The target is a group II intron maturase-specific domain-containing protein from a Lentisphaerota bacterium.

Target sequence: MGKTRTGIHAESLLRFRRKVRKLTARDRGRSLAAVIGELNSLLRGWGGYFRPGLCETLAGELDHWIRRRLRAYVWTQWQLPRTRVSNLVERGTAQRWAVAVGNTRKGAWRLSKNGTVCAALPDDWFTRSAGVILLGSFCQ

Starting binder sequence: MSFLFLSEEDIEKFKKLVEKVESKYIDAIIKNSNIYKIFQLEEELEEFKQEVKKVRDLEDLIEVASEFLEELKHYQ

A model of the two together, with the target as the first chain:
Amino acid sequence: MGKTRTGIHAESLLRFRRKVRKLTARDRGRSLAAVIGELNSLLRGWGGYFRPGLCETLAGELDHWIRRRLRAYVWTQWQLPRTRVSNLVERGTAQRWAVAVGNTRKGAWRLSKNGTVCAALPDDWFTRSAGVILLGSFCQ
Amino acid sequence: MSFLFLSEEDIEKFKKLVEKVESKYIDAIIKNSNIYKIFQLEEELEEFKQEVKKVRDLEDLIEVASEFLEELKHYQ
């Protein structure tokens, strides 16, 4: 078994990308819960429709990208260094690391893969607490 | 550019750096057939553009560009 083939055309994946980016645009000013509600409607429809072609590898890669977009969204929603430090500490980050990361001037996308941010917003938090219906749930 | 107090030498370094970044980004796009990697590369470019808007001097720009070029290596 060589590379897994999806059976999903690039055009469909690009349209999916555009829709996800629009829903998770960091300048929307909508609550995370509202964004996730809209995102779940998209993911249920798209994941259900493309289930026959949605292999574990592709679903995992898309879910990784979706989680990064949501981490970036959360980071942007926190806005201020003080708020970022407080949220990181509340989520288990040691004070010195929370201060160092919370005061960064790097952009939200860079921070979405940052080890401290990922530990504060781990993969399972999105499904268990934030209620995201990720594409991995459609793989069979 | 009206706010930058850069020498002619610094301006030339800036131009060369931008050209290098664009060339490396184009190479990454051309070489990648994985659609999810293209998603990631487009995000990296957008972030780079936003970070460049914030730089106040050449040293900041070099750091931002160097970080971007390092990220591109993950896609080759």
């Amino acid at each position: 078994m060589g590379k897994t083939r999806t059976g999903i055309h690039a055009e469909s994946l690009l349209r999916f990308r555009r829709k996800v980016r629009k829903l998770t645009a960091r300048d929307r000013g909508r609550s995370l819960a509202a964004v996730i509600g809209e995102l779940n409607s998209l993911l249920r429809g798209w994941g259900g429709y493309f289930r026959p072609g949605l292999c574990e590898t592709l679903a995992g890669e898309l879910d990784h990208w979706i989680r990064r977009r949501l981490r970036a969204y959360v980071w942007t929603q926190w806005q201020l260094p003080r708020t970022r430090v407080s949220n990181l500490v509340e989520r288990g980050t040691a004070q010195r690391w929370a201060v160092a990361v919370g005061n960064t001037r790097k952009g939200a996308w860079r921070l979405s893969k940052n080890g401290t941010v990922c530990a504060a917003l781990p993969d399972d938090w999105f499904t268990r607490s934030a209620g995201v219906i990720l594409l991995g749930s459609f793989c069979q | 550019m009206s706010f930058l107090f850069l020498s002619e030498e610094d301006i030339e370094k800036f131009k060369k750096l931008v050209e290098k970044v664009e060339s490396k980004y184009i190479d990454a796009i051309i070489k990648n057939s994985n659609i999810y990697k293209i998603f990631q590369l487009e995000e990296e470019l957008e972030e780079f553009k936003q970070e460049v808007k914030k730089v106040r001097d050449l040293e900041d720009l070099i750091e931002v560009a160097s970080e971007f070029l390092e990220e591109l290596k993950h896609y080759q």

All structures and binding outcomes described here are computed predictions, not measurements.

## Design 1: positions 39 and 47

What does F39->Y/E47->D, in the binder's second helix, do to the starting design?

The pair is predicted to be deleterious. It adds a hydroxyl to an aromatic ring and shortens an acidic side chain, but neither binder is placed reliably on the target, so contacts cannot explain the result. The starting design remains the baseline, the best so far.

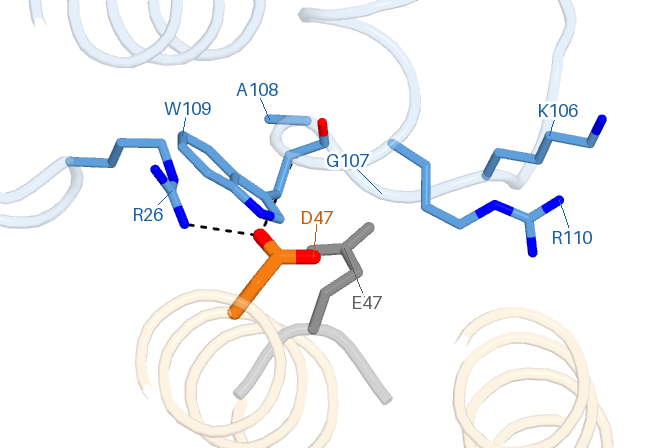
E47->D near target R26 and K106 through R110, with the old side chain gray, the new one orange and target residues blue. Dashes in these pictures mark polar contacts in a single prediction; the text counts only contacts that most of the models share.

## Design 2: positions 47 and 51

How does E47->R/E51->N, in the same helix, fare?

It ranks worse than the baseline. One negative charge is reversed and another removed, but there is still no dependable binding mode, and the two effects cannot be separated.

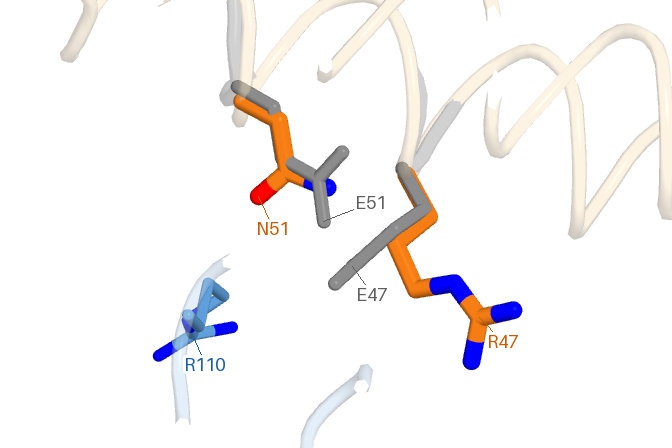
E47->R/E51->N near target R110, with the old binder laid onto the new pose.

## Design 3: position 43

What happens with E43->D, also in the second helix?

Predicted binding is improved, and a defined complex emerges where there was none. D43 forms salt bridges with the target's R21 and R69, hydrogen-bonds to its W65 and lies against its W109. The charge is the same, so the shorter side chain presumably fits better among these arginines and tryptophans. This becomes the baseline.

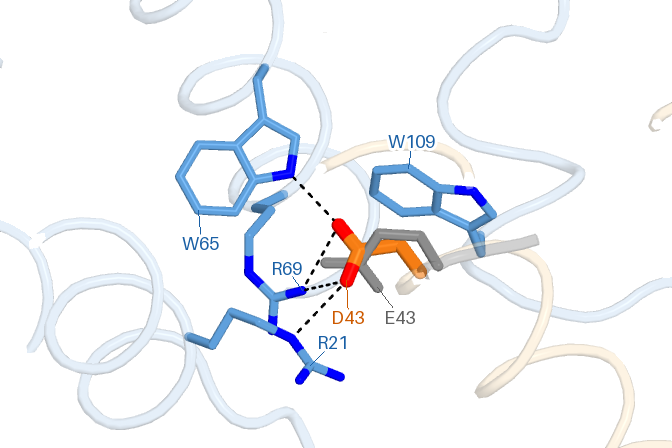
E43->D among target R21, W65, R69 and W109.

## Design 4: positions 42 and 46

Does E42->D/E46->A, on either side of D43, change anything?

The pair is predicted to be neutral and is not kept. D42 preserves the salt bridge to the target's R17, while A46, like the glutamate before it, only grazes the target's R21. Some contacts elsewhere, including hydrogen bonds from binder E47 and E51, disappear without evident cost.

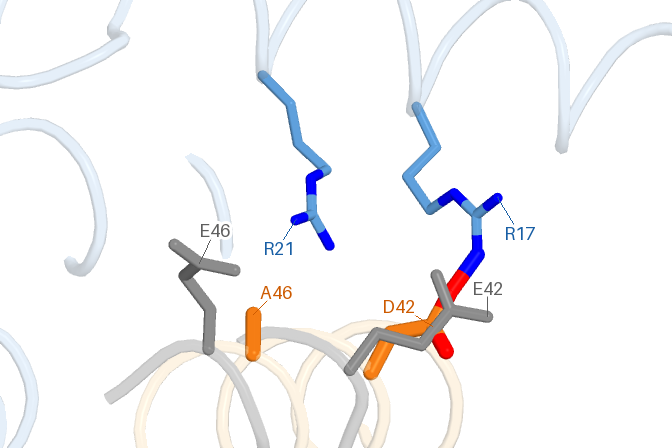
E42->D/E46->A beside target R17 and R21.

## Design 5: position 35

What follows from I35->V, early in the second helix?

Predicted binding is essentially unchanged. I35 rests on the target's L13, whereas the smaller valine rests on its L58. Trading one leucine for another seems an even exchange, and the baseline keeps I35.

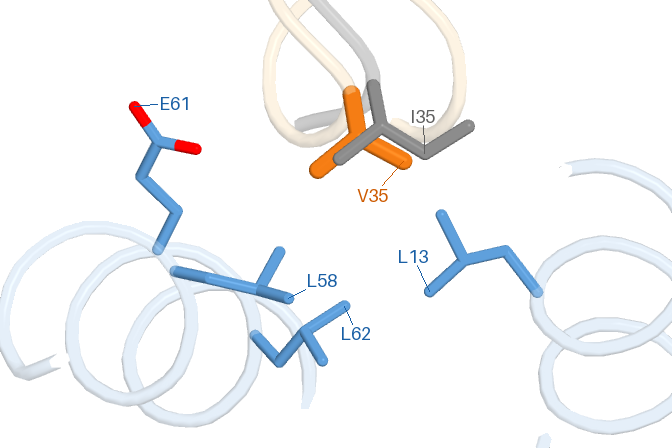
I35->V near target L13, L58, E61 and L62.

## Design 6: position 74

How does H74->E, late in the binder's third helix, compare?

It ranks about the same and is set aside. The histidine hardly reaches the target's K113, while the glutamate forms a salt bridge with it. An ion pair at the edge of an interface competes with water, which may be why this one adds nothing.

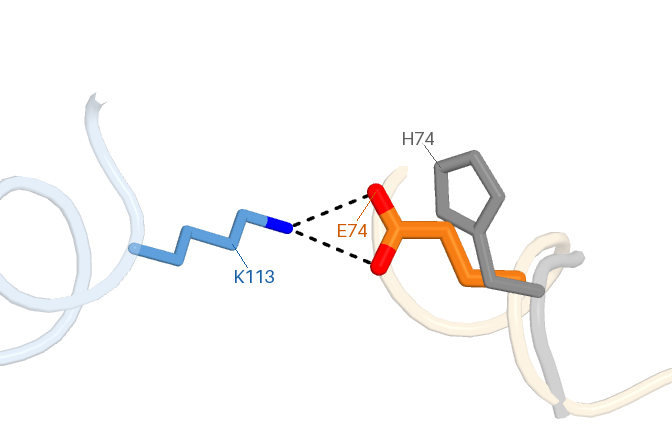
H74->E beside target K113.

## Design 7: position 43

What is the effect of D43->N?

Predicted affinity is far lower, and the binder no longer settles in a reliable position. Asparagine is nearly aspartate's size but cannot form its salt bridges with the target's R21 and R69. Since glutamate also fares worse here, the site appears to need both negative charge and short reach. D43 stays.

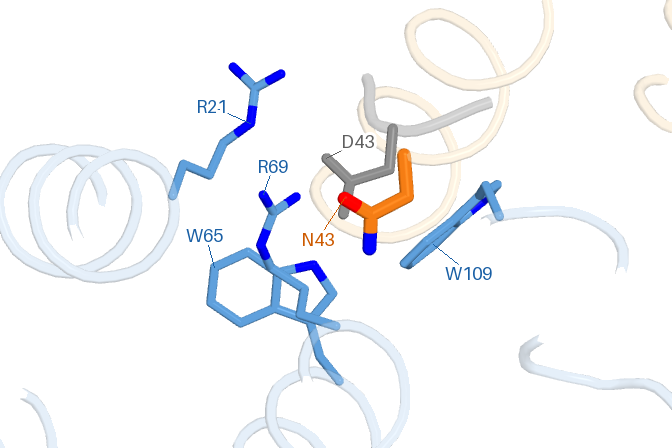
D43->N near target R21, W65, R69 and W109, with the variant laid onto the earlier pose.

## Design 8: positions 40 and 60

What comes of Q40->E/D60->E, in the second and third helices respectively?

Together they are predicted to be beneficial, and both enter the baseline. Q40's hydrogen bond to the target's R68 becomes a salt bridge, and contact with the target's W109 is retained. Binder D43 also gains a salt bridge to target R17. Position 60 has no consistent partner before or after, so E40 is the likelier contributor, though it is not tested alone.

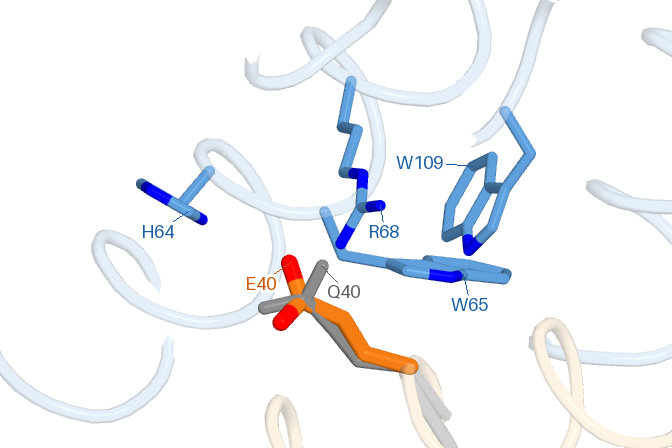
Q40->E near target H64, W65, R68 and W109.

## Design 9: positions 36 and 67

How does Y36->M/E67->D, again spanning those two helices, rank?

It ranks worse and is dropped. Y36 lies against the target's E61 and H64, whereas methionine contacts its E61, L62 and W65. Binder E40 loses its contact with target W109 and its salt bridge to R68. Position 67 goes from no stable contact to brushing the target's R110. This design alone cannot assign the cost to either substitution.

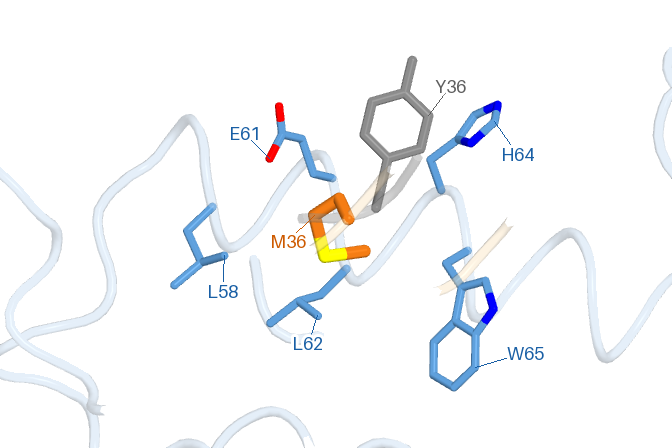
Y36->M near target L58, E61, L62, H64 and W65.

## Design 10: positions 36 and 68

And what of Y36->M/F68->M, with the second substitution one residue further along?

Predicted affinity is higher, and both methionines join the baseline. M36 again reaches the target's L62 and W65, and binder I35 gains target L14, suggesting a snugger hydrophobic fit. Position 68 only skims the target's R110 either way, while binder E47 gains hydrogen bonds to the backbone of target G107 and A108.

E40 loses the same contacts as in design 9, so that loss does not explain the opposite outcomes. The difference traces to the substitutions at 67 and 68, and M36's own contribution remains uncertain.

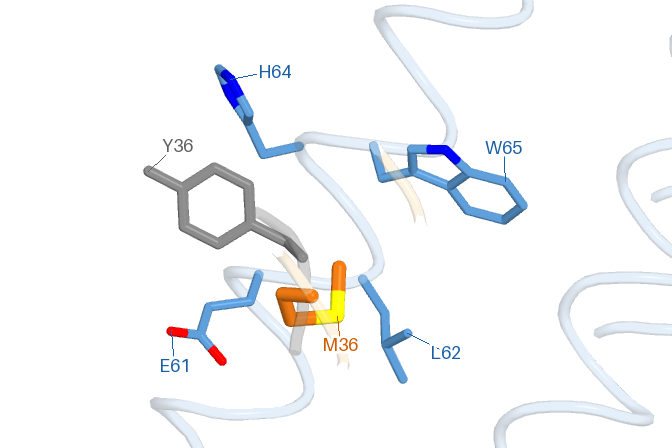
Y36->M near target E61, L62, H64 and W65.

## Design 11: position 11

Does I11->K, in the binder's first helix, matter?

The substitution is predicted to be neutral. Neither side chain makes lasting contact with the target, which probably explains the tolerance for a new charge. The baseline retains I11.

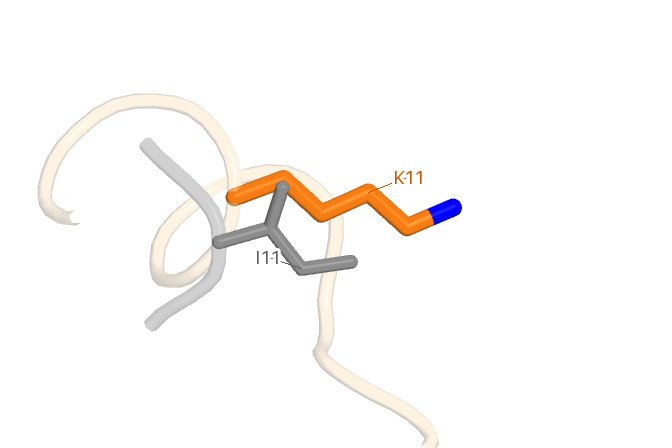
I11->K, with no target residue close enough to be drawn.

## Design 12: position 47

What does E47->K do in the second helix?

It is predicted to be strongly deleterious, leaving no trustworthy pose, and is discarded. E47 forms a salt bridge with the target's R26 and hydrogen-bonds to the backbone of its G107, A108 and W109. Lysine cannot accept hydrogen bonds from backbone amides, and the nearby arginines probably repel it.

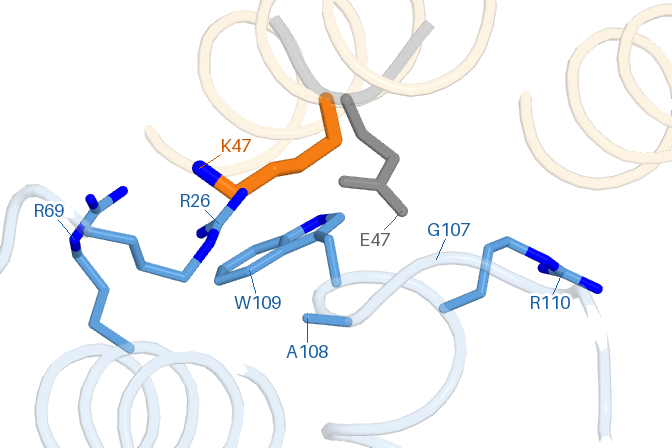
E47->K near target R26, R69 and G107 through R110.

## Design 13: position 50

One helical turn further on, how does Q50->D fare?

Predicted binding is improved, making this the new baseline. Q50 has no regular partner, and D50 comes just within reach of the target's R26. Binder E46 gains a salt bridge to target R21, while binder E47 gives up target R26 and leans on R110. Direct contact is too faint to explain the gain, but added negative charge may suit this arginine-rich surface.

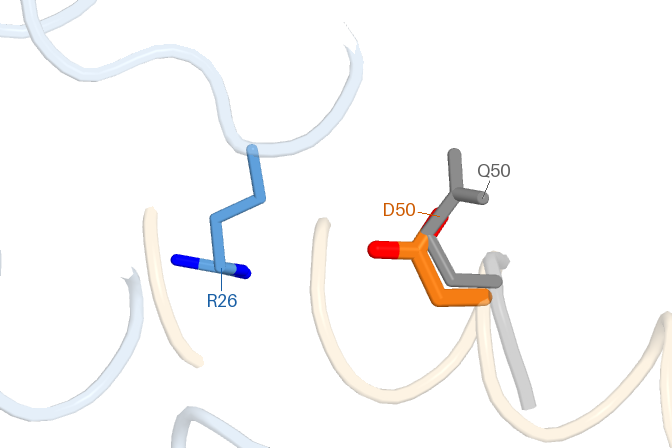
Q50->D near target R26.

## Design 14: position 47

What happens with E47->N?

Predicted binding is reduced, so E47 stays. The glutamate now hydrogen-bonds to the backbone of target G107 and R110 and nestles against G107, W109 and R110. Asparagine keeps only the W109 contact. Being shorter and uncharged, it seems less able to engage this backbone, though it costs less than lysine did.

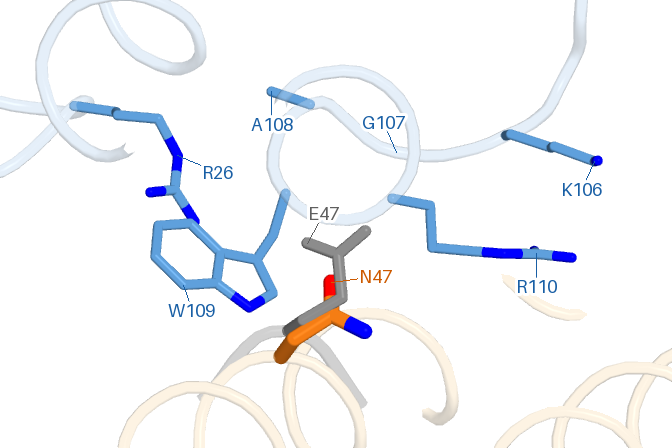
E47->N near target R26 and K106 through R110.

## Design 15: position 67

What does E67->D do by itself in the third helix?

It is predicted to be deleterious and is not adopted. In this baseline E67 forms a salt bridge with the target's R110; aspartate still touches that arginine but loses the pairing, probably for lack of reach. This also makes E67->D a plausible cause of the decline in design 9, although the salt bridge was absent then.

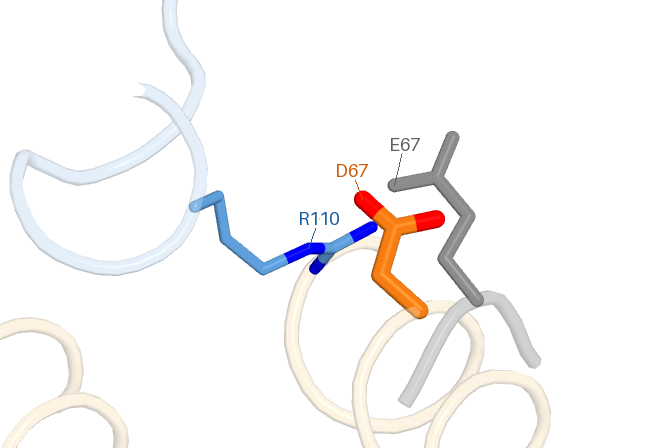
E67->D beside target R110.

## Design 16: position 60

How does E60->Y, earlier in that helix, compare?

It ranks worse, and the baseline stands. E60 has by now acquired a salt bridge with the target's R105. Tyrosine instead lies against the target's R105 and K106 and hydrogen-bonds to its G107 backbone, while binder E47 loses its hold on G107. The new contacts apparently do not repay the lost charge pairing and that rearrangement.

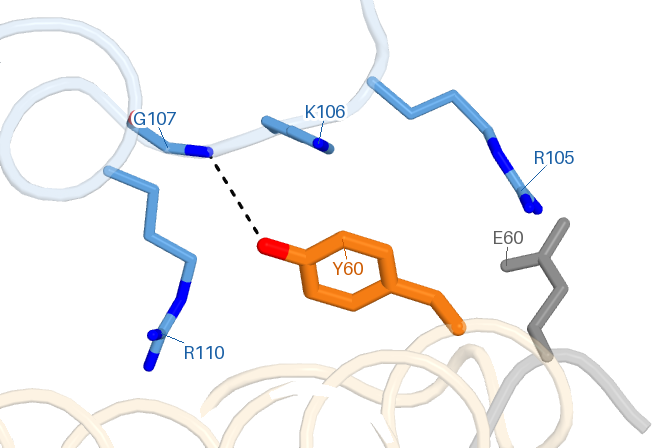
E60->Y near target R105, K106, G107 and R110.

## Design 17: positions 40 and 60

What results from E40->T/E60->R?

Predicted affinity is lower, and neither substitution is kept. E40 only brushes the target's W109 at this stage, and threonine makes similarly faint contact with its W65, R68 and W109. R60 hydrogen-bonds to the backbone of target R105 but puts a positive charge beside that arginine in place of the salt bridge. Repulsion is a reasonable explanation, though T40 may share the cost.

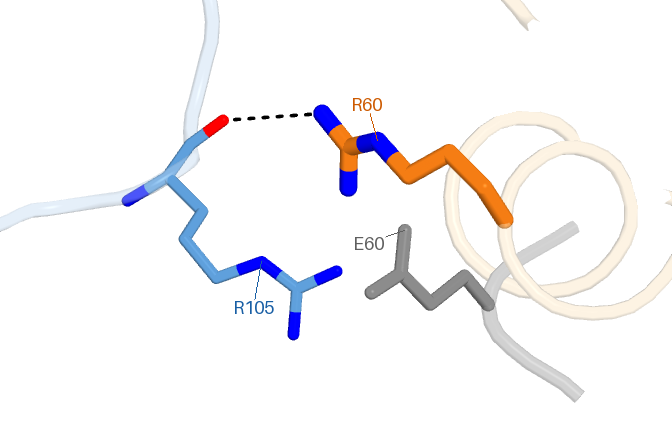
E60->R beside target R105.

## Design 18: position 39

What is the effect of F39->Y alone, in the second helix?

Predicted binding is sharply reduced, so F39 remains. Phenylalanine sits against the target's L13, R17, L62 and W65. Tyrosine keeps most of those contacts but replaces packing on L13 with a hydrogen bond to its backbone. The hydroxyl probably crowds this largely nonpolar site, or costs more to strip of water than the bond returns.

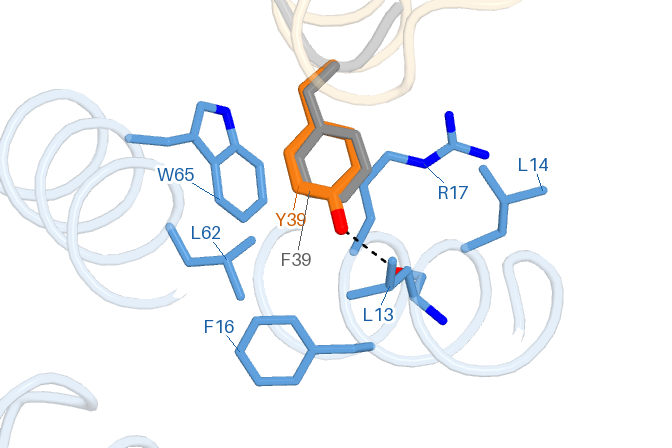
F39->Y among target L13, L14, F16, R17, L62 and W65.

## Design 19: position 44

How does E44->M, in the same helix, fare?

The substitution is predicted to be beneficial and is kept. E44 forms a salt bridge with the target's R68 and both touches and hydrogen-bonds to its W109. Methionine instead lies against the target's W109 and R110, while binder E40 takes over the salt bridge and hydrogen bond. The binder thus seems to gain nonpolar packing while preserving those polar interactions.

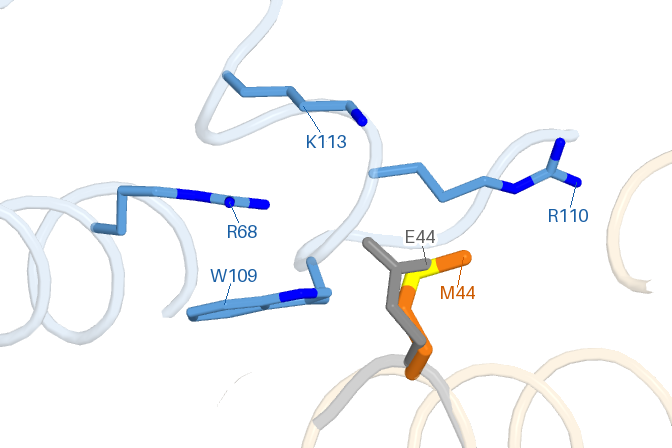
E44->M near target R68, W109, R110 and K113.

## The resulting binder

The best design overall is design 19, which carries Y36->M/Q40->E/E43->D/E44->M/Q50->D/D60->E/F68->M. It ranks far better than the start and has a confidently predicted interface.

Final sequence: MSFLFLSEEDIEKFKKLVEKVESKYIDAIIKNSNIMKIFELEDMLEEFKDEVKKVRDLEELIEVASEMLEELKHYQ

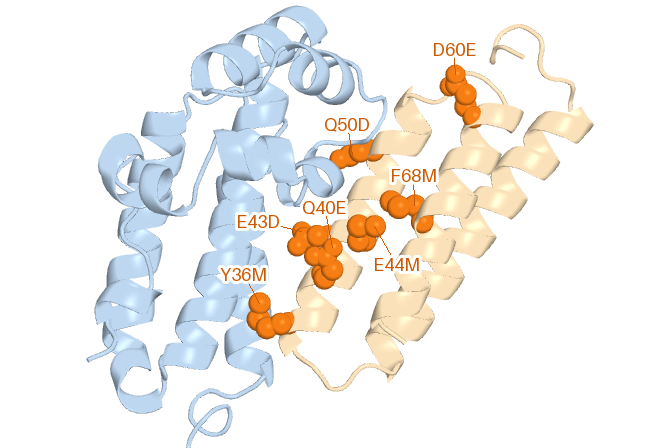
The whole final complex, with the target pale blue, the binder pale orange and side chains that differ from the start as orange spheres.

## What this target wants

The predictions favor a binder whose second helix combines nonpolar packing with well-placed acids. Binder I35, M36 and F39 cover the target's L13, L14, L62 and W65, with phenylalanine strongly preferred to tyrosine at 39. Methionine at 44 suits the target's W109 and R110.

Among the acids, the clearest preferences are for a short aspartate at 43, by the target's R21 and R69, and glutamate at 47, against the backbone of its G107 to R110 stretch. Around them, binder E40 pairs with target R68, E42 with R17, E46 with R21 and R69, D50 with R26, and E51 with R110. From the third helix, binder E63, E67 and E71 pair with target R105, R110 and K113 respectively. Glutamate is also favored at 60, although it is not among the final contacts.

The predictions argue against removing the charge at 43, 47 or 60, placing a positive residue at 47 and probably 60, lengthening the acid at 43, shortening the one at 67, or adding a hydroxyl at 39. They favor matching each side chain's charge and reach to its site over simply adding salt bridges.